# A nanobody against an acid-lined aromatic surface

The chemical problem at this site was to cover hydrophobic side chains that lie among carboxylates, without stranding a charge or a hydrogen-bonding group. The target was a DUF2914 domain-containing protein from Acetobacteraceae, and the binder was a nanobody. All structures and binding outcomes here were predicted from models of the complex, not measured.

Target sequence: MQPKLRTARMTVYLADGEPSFTEECHVRLNPSTNGLEVIYTDHNGQEVAYQGAERGPGHWRLRCPQNGGEASLHAFPGSLIYEGWWVECGIEGMWRIAIDAESE

Starting nanobody: QVQLQESGGGLVQPGGSLRLSCIASGRTFSLKAMGWFRQVPGKERTFVSGINLKYGDTYYVNSVKGRFTISRDRAKNTVYLQMNSLKPEDTAVYYCAAVSDVRNWDYWGQGTQVTVSS

Here is the predicted structure of the unmutated complex.
Amino acid sequence: MQPKLRTARMTVYLADGEPSFTEECHVRLNPSTNGLEVIYTDHNGQEVAYQGAERGPGHWRLRCPQNGGEASLHAFPGSLIYEGWWVECGIEGMWRIAIDAESE
Amino acid sequence: QVQLQESGGGLVQPGGSLRLSCIASGRTFSLKAMGWFRQVPGKERTFVSGINLKYGDTYYVNSVKGRFTISRDRAKNTVYLQMNSLKPEDTAVYYCAAVSDVRNWDYWGQGTQVTVSS
């Protein structure tokens, strides 16, 4: 059984002062490894996947080897909100990822 | 609004060197990063090296660290990839790319073939 993808809203904040934006993403937490995957479609229609392991309670380090991206995300116990930084070729920003509440 | 033109590809023997160039033209003031990707037939294009155009920091995939050097000439809107100690697995079409939007490589060159034959 594959871990279930959860729909989420991802707000992207840029370090250079450009306006933030929010887009849909999908989040998968692997219950056996506690690995985290964040998946979204970029503006060119290509799927982007950041994935990685928990580095301590509520802390994940993620990578996207195909584009050189890295991220660090944190969540409080029981929270549906992940927050942290990302970097792609030195272009830096922050994420706030809010997992949608289950409707069924 | 931005055009990228690569040059410098070719055929070399293992252990040889090549220098790739990429000239950017058009509305280049909006560019945040430039870099190089490569593609082997039948596989996805993958990141090789990049340079942040604001801070000048450079980035490399692990397989090329110590062998490839990315640099720029701001006056010419040109980015270079110096490729030393070339190996057969470096054989690919190399594409110049540029970022103007967040986390999107928006602009791409036509590609230049690099072949390392034993």

Residues are numbered sequentially along each chain, without an antibody numbering scheme. Every edit was made in the binder. Each candidate was built on the parent sequence, meaning the best design up to that point, and replaced it only if predicted to bind better.

## CDR3 and the aromatic pocket

The first candidate was N52→R/R103→L. In CDR2, N52 had hydrogen-bonded to the backbone of target C89. In CDR3, R103 had lain in a pocket formed by target V12, Y40, W86, E88 and W95, with a hydrogen bond to Y40. Relative to the parent sequence, the pair was predicted to bind worse. No reliable complex emerged. Leucine cannot supply arginine's polar tip, but either edit could have been responsible.

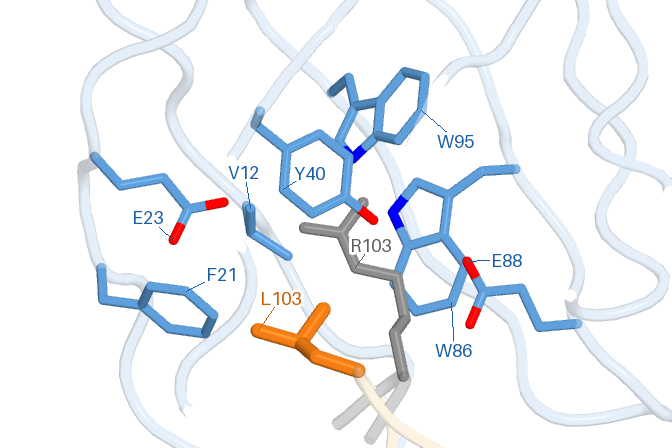
R103→L among target V12, Y40, W86, E88 and W95, with the old side chain gray, the new one orange and target residues blue. These views use one predicted model apiece and draw its polar contacts as dashes; the text counts only contacts that most of the models share.

S100→P changed a CDR3 serine that had no persistent contact with the target. This variant was a weaker binder in the prediction, and its placement was uncertain. Proline restricts the backbone and removes an amide hydrogen, so it may have distorted the loop.

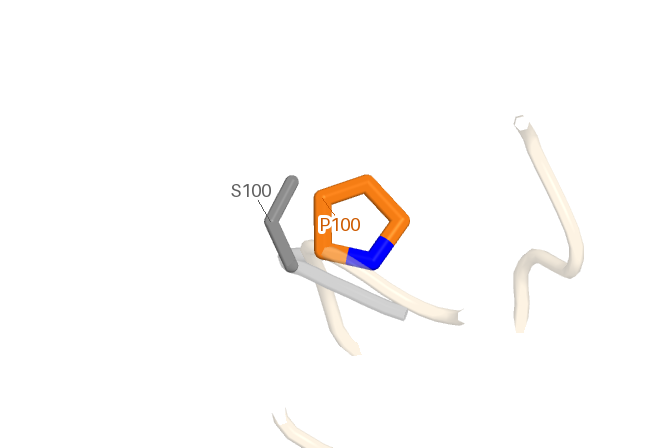
S100→P, with no target residue near enough to be drawn.

V102→G/R103→K altered the valine resting on target L14 and the arginine in the pocket. With these edits, the predicted result was a large improvement in binding, and both entered the parent sequence. The G102 backbone hydrogen-bonded to target E18. K103 kept most of the pocket packing, formed a salt bridge with target E88 and hydrogen-bonded to target Y40 and Y50. The backbone of binder R45 also gained a hydrogen bond to target Q46. Lysine plausibly placed its charge better, while glycine let the loop approach E18.

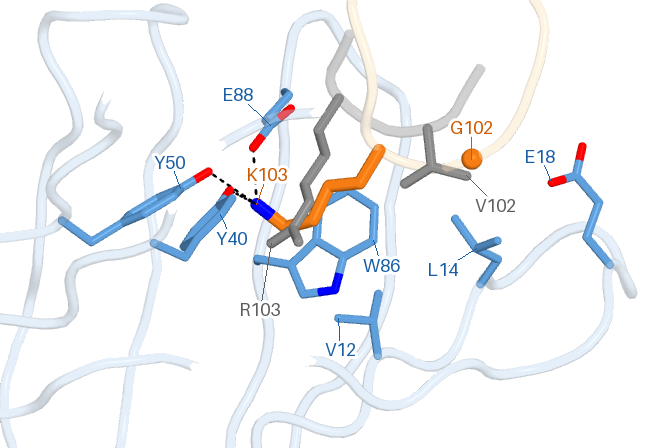
V102→G/R103→K with target V12, L14, E18, Y40, Y50, W86 and E88.

## CDR2 and the base of CDR3

Y59→N/D106→Y replaced a CDR2 tyrosine lying against target C89 and G90, and a CDR3 aspartate that grazed target H43 and N44. Compared with the parent sequence, predicted binding was far worse. Y106 reached target N44, N67 and E88, but N59 only brushed G90, and binder R45, N52 and G102 lost hydrogen bonds. The new contacts apparently could not pay for those given up.

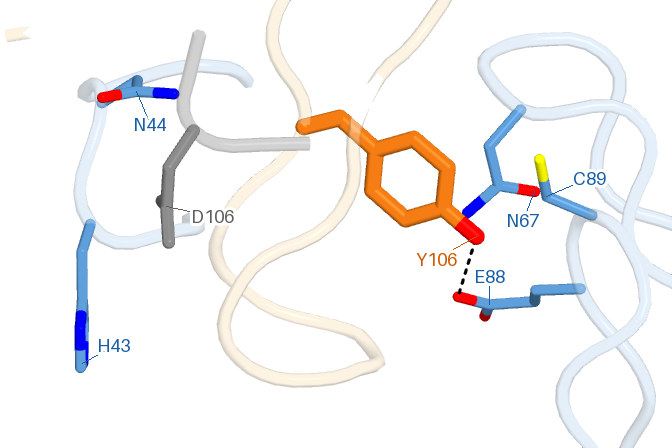
D106→Y near target H43, N44, N67, E88 and C89.

Y59→D/D106→N revisited the same tyrosine on the target's C89–G90 loop and the same peripheral aspartate. The variant was modelled as a much weaker binder, with no dependable arrangement on the target. Trading a broad ring for a short carboxylate was a plausible cause, though it was not isolated.

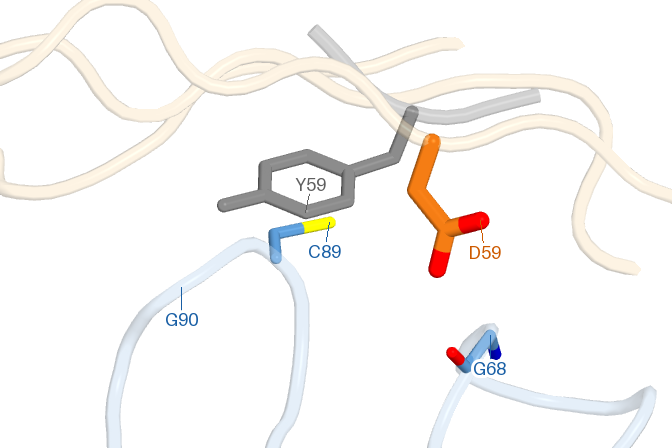
Y59→D beside target G68, C89 and G90.

## The pocket and its acidic rim

K103→Y exchanged the lysine that bridged to target E88 and hydrogen-bonded to target Y40 and Y50. The expected result was a loss of binding. The ring fitted against target V12, L14, F21, Y40, W86 and E88 and hydrogen-bonded to E23, but the salt bridge was gone. Despite its aromatic walls, the pocket seemed to prefer a cation beside E88.

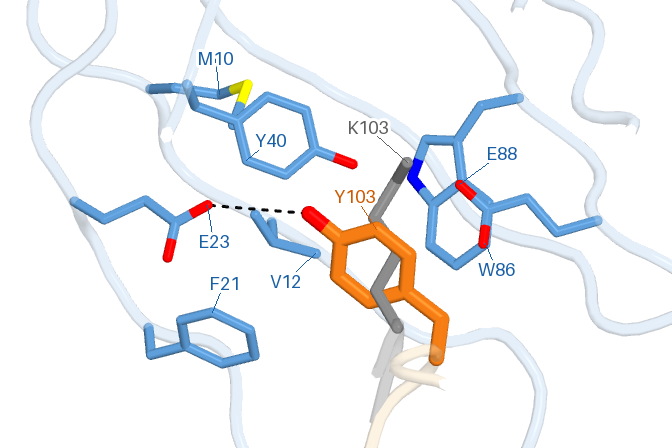
K103→Y among target V12, F21, E23, Y40, W86 and E88.

K32→P/D106→I removed a CDR1 lysine that paired with target D16 and E18 and leaned on I91, along with the aspartate near target N44. Against the parent sequence, this candidate was predicted to bind far worse. P32 still met I91, and I106 hardly reached N44. Both of the lysine's salt bridges disappeared, as did the bond from binder G102 to E18, probably leaving the acidic rim poorly compensated.

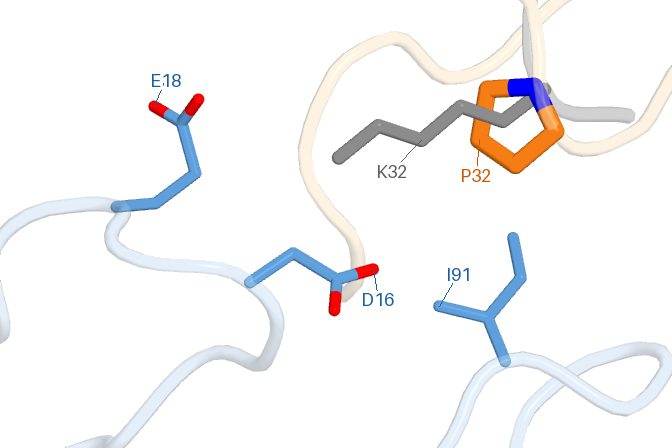
K32→P beside target D16, E18 and I91.

K103→R/N104→D changed the lysine paired with target E88 and an asparagine that touched and hydrogen-bonded to target H43. The computed variant was a weaker binder than the parent sequence. R103 paired with target E23 instead of E88 and lacked the bond to target Y50, while D104 held H43 and lay against target D42. Positive charge alone may not have sufficed if it landed in a different place.

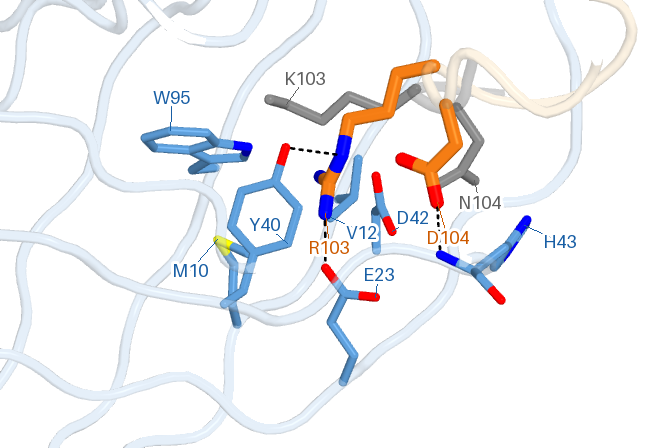
K103→R/N104→D with target V12, E23, Y40, D42, H43 and W95.

G102→A/D106→T altered the glycine whose backbone bonded to target E18 and the aspartate skirting target H43 and N44. Taking on both brought a predicted loss of binding. A102 contacted target L14 and W86 but gave up the E18 bond, and T106 remained marginal. Even a methyl group may have shifted the backbone, although the threonine could also have contributed.

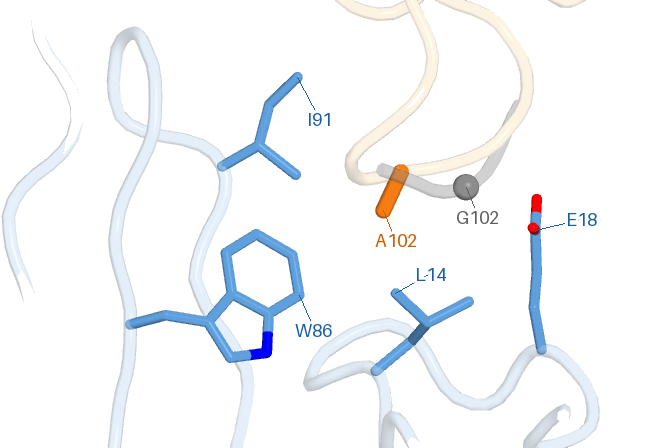
G102→A near target L14, E18, W86 and I91.

## Around the target's C89 and H43 loops

N52→V/S100→I replaced the asparagine bonded to the target C89 backbone and a serine now just within reach of target E18. Relative to the parent sequence, modelled binding was much worse. V52 rested on target G90 but had no polar side chain to offer, and I100 found no lasting partner. Binder K32 lost its bridge to E18 and V99 left target I91, suggesting that the disturbance spread to neighbouring residues.

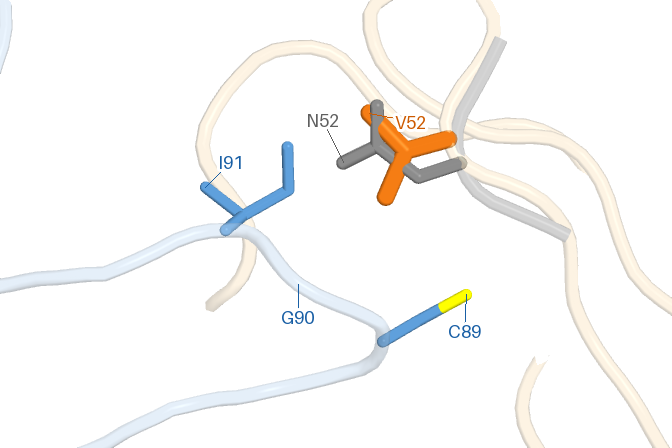
N52→V beside target C89, G90 and I91.

Y59→H/D106→V changed the tyrosine covering target C89 and G90 and the loosely engaged aspartate near target N44. This variant was predicted to be a far weaker binder. H59 still touched C89 and hydrogen-bonded to the G90 backbone, while V106 skimmed N44. Farther away, binder G102 and K103 lost their bonds to target E18 and Y40. The local contacts did not explain so large a drop.

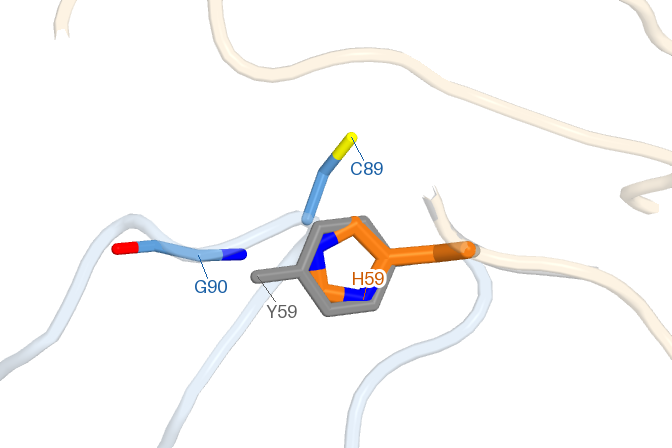
Y59→H against target C89 and G90.

N104→D, on its own, changed the asparagine bonded to target H43. The predicted result was essentially no change in binding, so the parent sequence stayed. D104 bonded to both the side chain and backbone of H43 but sat near the like charge of target D42, and binder R45 and K103 each lost a hydrogen bond. Gains and costs presumably cancelled, which pointed to arginine as the main liability in K103→R/N104→D.

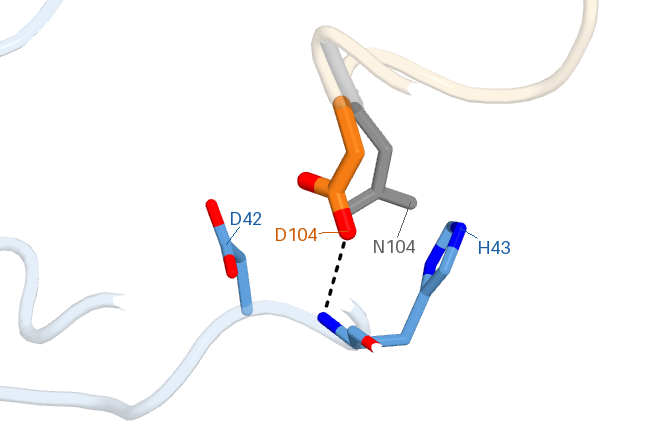
N104→D beside target D42 and H43.

G50→L added a side chain to a CDR2 glycine that only just met target C89. Compared with the parent sequence, it was expected to bind far worse. The model could not place the binder convincingly, perhaps because there was no room for leucine beneath the target loop.

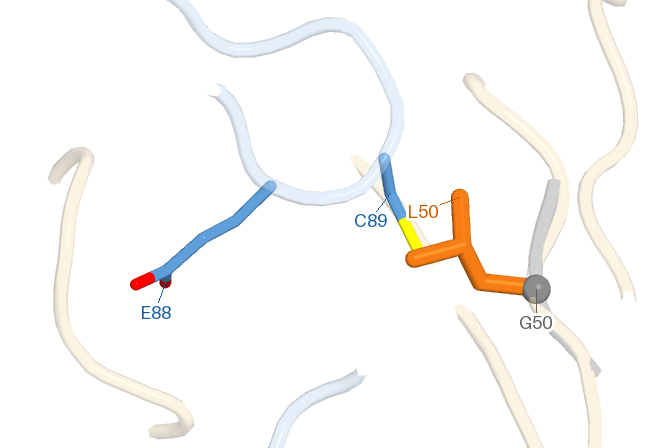
G50→L laid onto the earlier design's pose, near target E88 and C89.

## Target E18 and the E88–E92 stretch

D101→S replaced a CDR3 aspartate that sat close to the carboxylate of target E18. The variant was a stronger binder in the prediction and became the parent sequence. S101 made only glancing contact with E18, so the gain most likely came from relieving charge repulsion.

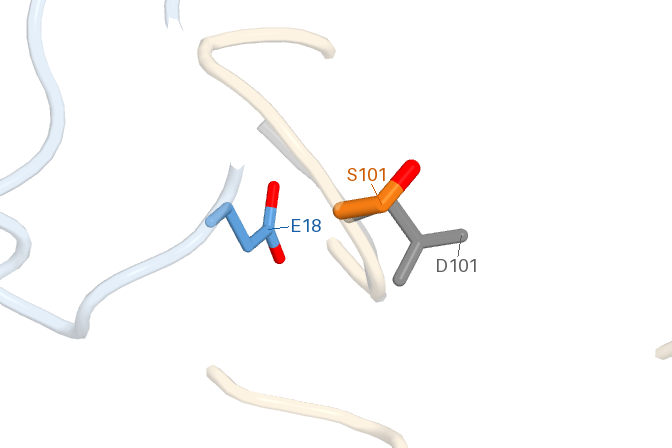
D101→S beside target E18.

G50→R returned to the glycine at the edge of target C89. Here the computed result was a large loss of binding, with no trustworthy complex. Target E88 offered a possible partner for the charge, but, as with leucine, the bulk probably could not be accommodated.

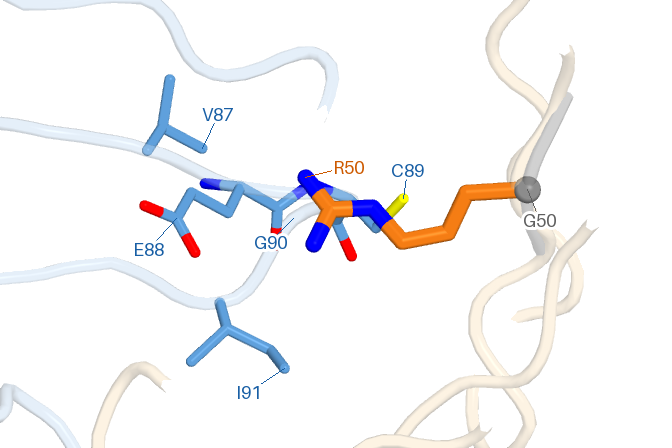
G50→R laid onto the earlier design's pose, with target V87, E88, C89, G90 and I91.

Y55→K/V99→I changed a CDR2 tyrosine with no consistent target contact and a CDR3 valine resting on target I91. Relative to the parent sequence, the pair was predicted to bind better, and both edits were kept. I99 stayed on I91, and K55 came lightly against target G90 and E92. Binder A33, F37 and T46 gained packing on target C89, N67 and P65, respectively, though F47 left C89 and Y59 lost a hydrogen bond to G90. Fuller hydrophobic contact or a cation near E92 could have helped, and the two were never separated.

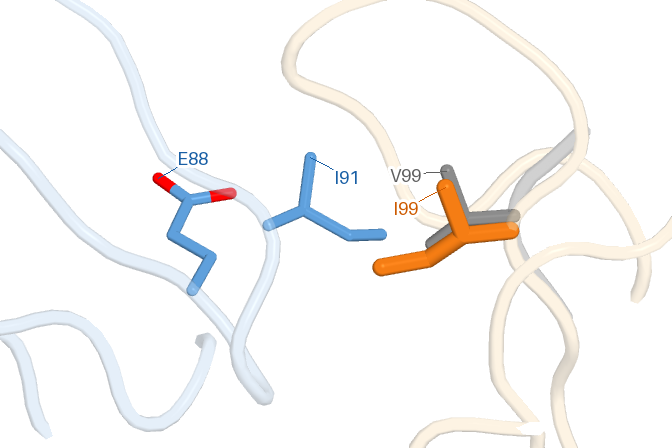
V99→I near target E88 and I91.

K32→D/Y59→D replaced the lysine bridging target D16 and E18 and the tyrosine on target C89 and G90. The variant was modelled as a far weaker binder. D32 faced the like charge of D16, D59 scarcely reached target G68, and binder G102 lost its bond to E18. Repulsion and lost packing probably compounded each other.

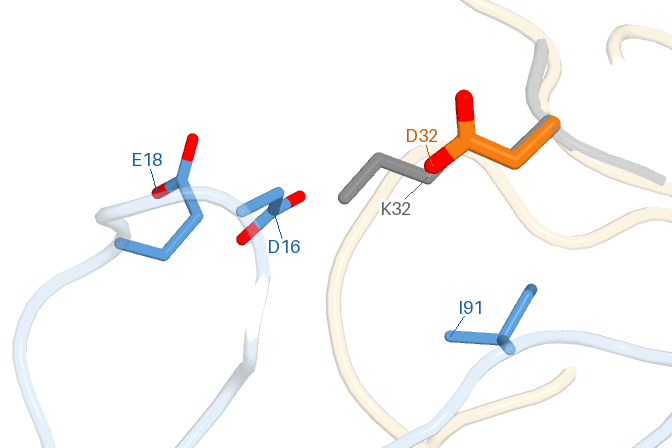
K32→D beside target D16, E18 and I91.

K32→Y/W105→H changed that same lysine and a CDR3 tryptophan that lay on target N67 and C89 and hydrogen-bonded to N44 and N67. The expected result was a large loss of binding, and no credible complex formed. Losing the charge or shrinking the ring could each have been responsible.

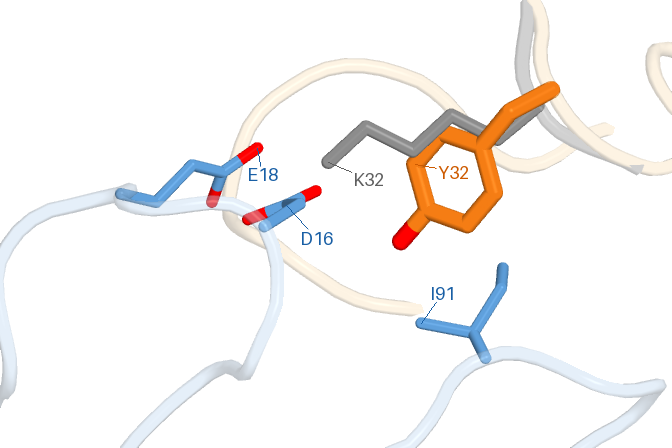
K32→Y laid onto the earlier design's pose, near target D16, E18 and I91.

Y59→D/G102→Y altered the tyrosine over target C89 and G90 and the glycine bonded to target E18. Against the parent sequence, predicted binding was far worse. Y102 contacted target L14, E18 and I91 and hydrogen-bonded to D16, but its backbone bond to E18 vanished, along with binder K32's bridge to that residue. D59 again hardly met target G68. The new ring may have crowded the rim, though every candidate carrying D59 had fared poorly.

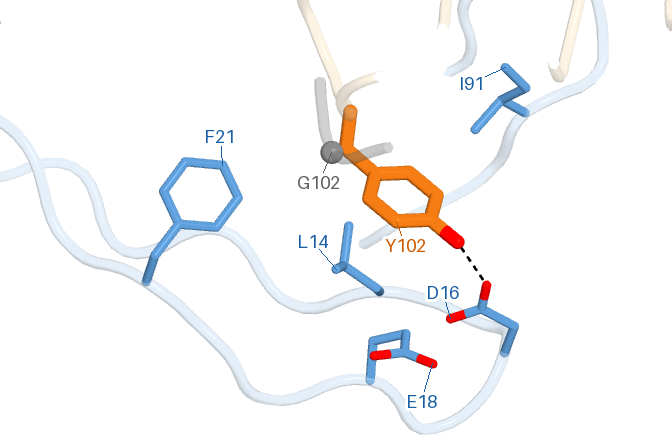
G102→Y among target L14, D16, E18, F21 and I91.

## What this target wants from a binder

The best design carried Y55→K/V99→I/D101→S/V102→G/R103→K. It was predicted to bind far better than the starting nanobody, with a confidently modelled interface.

Final nanobody: QVQLQESGGGLVQPGGSLRLSCIASGRTFSLKAMGWFRQVPGKERTFVSGINLKKGDTYYVNSVKGRFTISRDRAKNTVYLQMNSLKPEDTAVYYCAAISSGKNWDYWGQGTQVTVSS

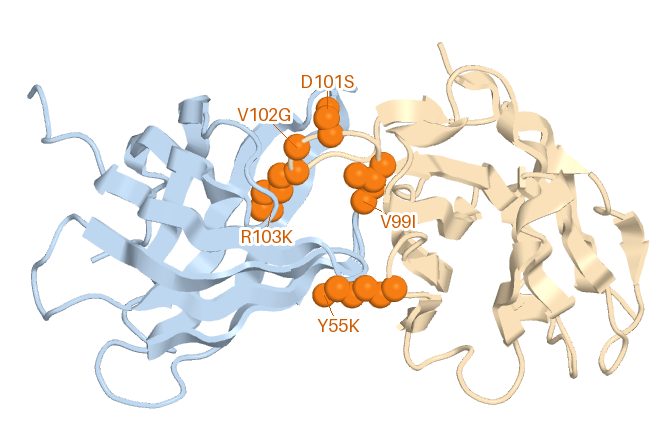
The final complex, with the target pale blue, the binder pale orange and side chains that differ from the start as orange spheres.

The predictions favored two well-placed lysines on the binder: K103 in the aromatic pocket beside target E88, and K32 against target D16 and E18. Near that acidic rim, they favored neutral serine at binder position 101 and glycine at 102, whose backbone could bond to E18.

Around target C89–I91, the preferred binder offered broad rings at Y59 and W105, a branched hydrophobe at 99, a hydrogen-bonding amide at N52 and no side chain at 50. Most of these preferences came from paired edits, so they remained tentative. Binder position 104 accepted asparagine or aspartate against target H43, and the framework added contacts along target P65–G68. No replacement of binder D106 appeared in an improved candidate, although none was tested alone.

The models argued against acids facing target D16 or E18, proline at binder position 100, bulk at 50, and extra packing bought at the cost of a salt bridge or backbone hydrogen bond.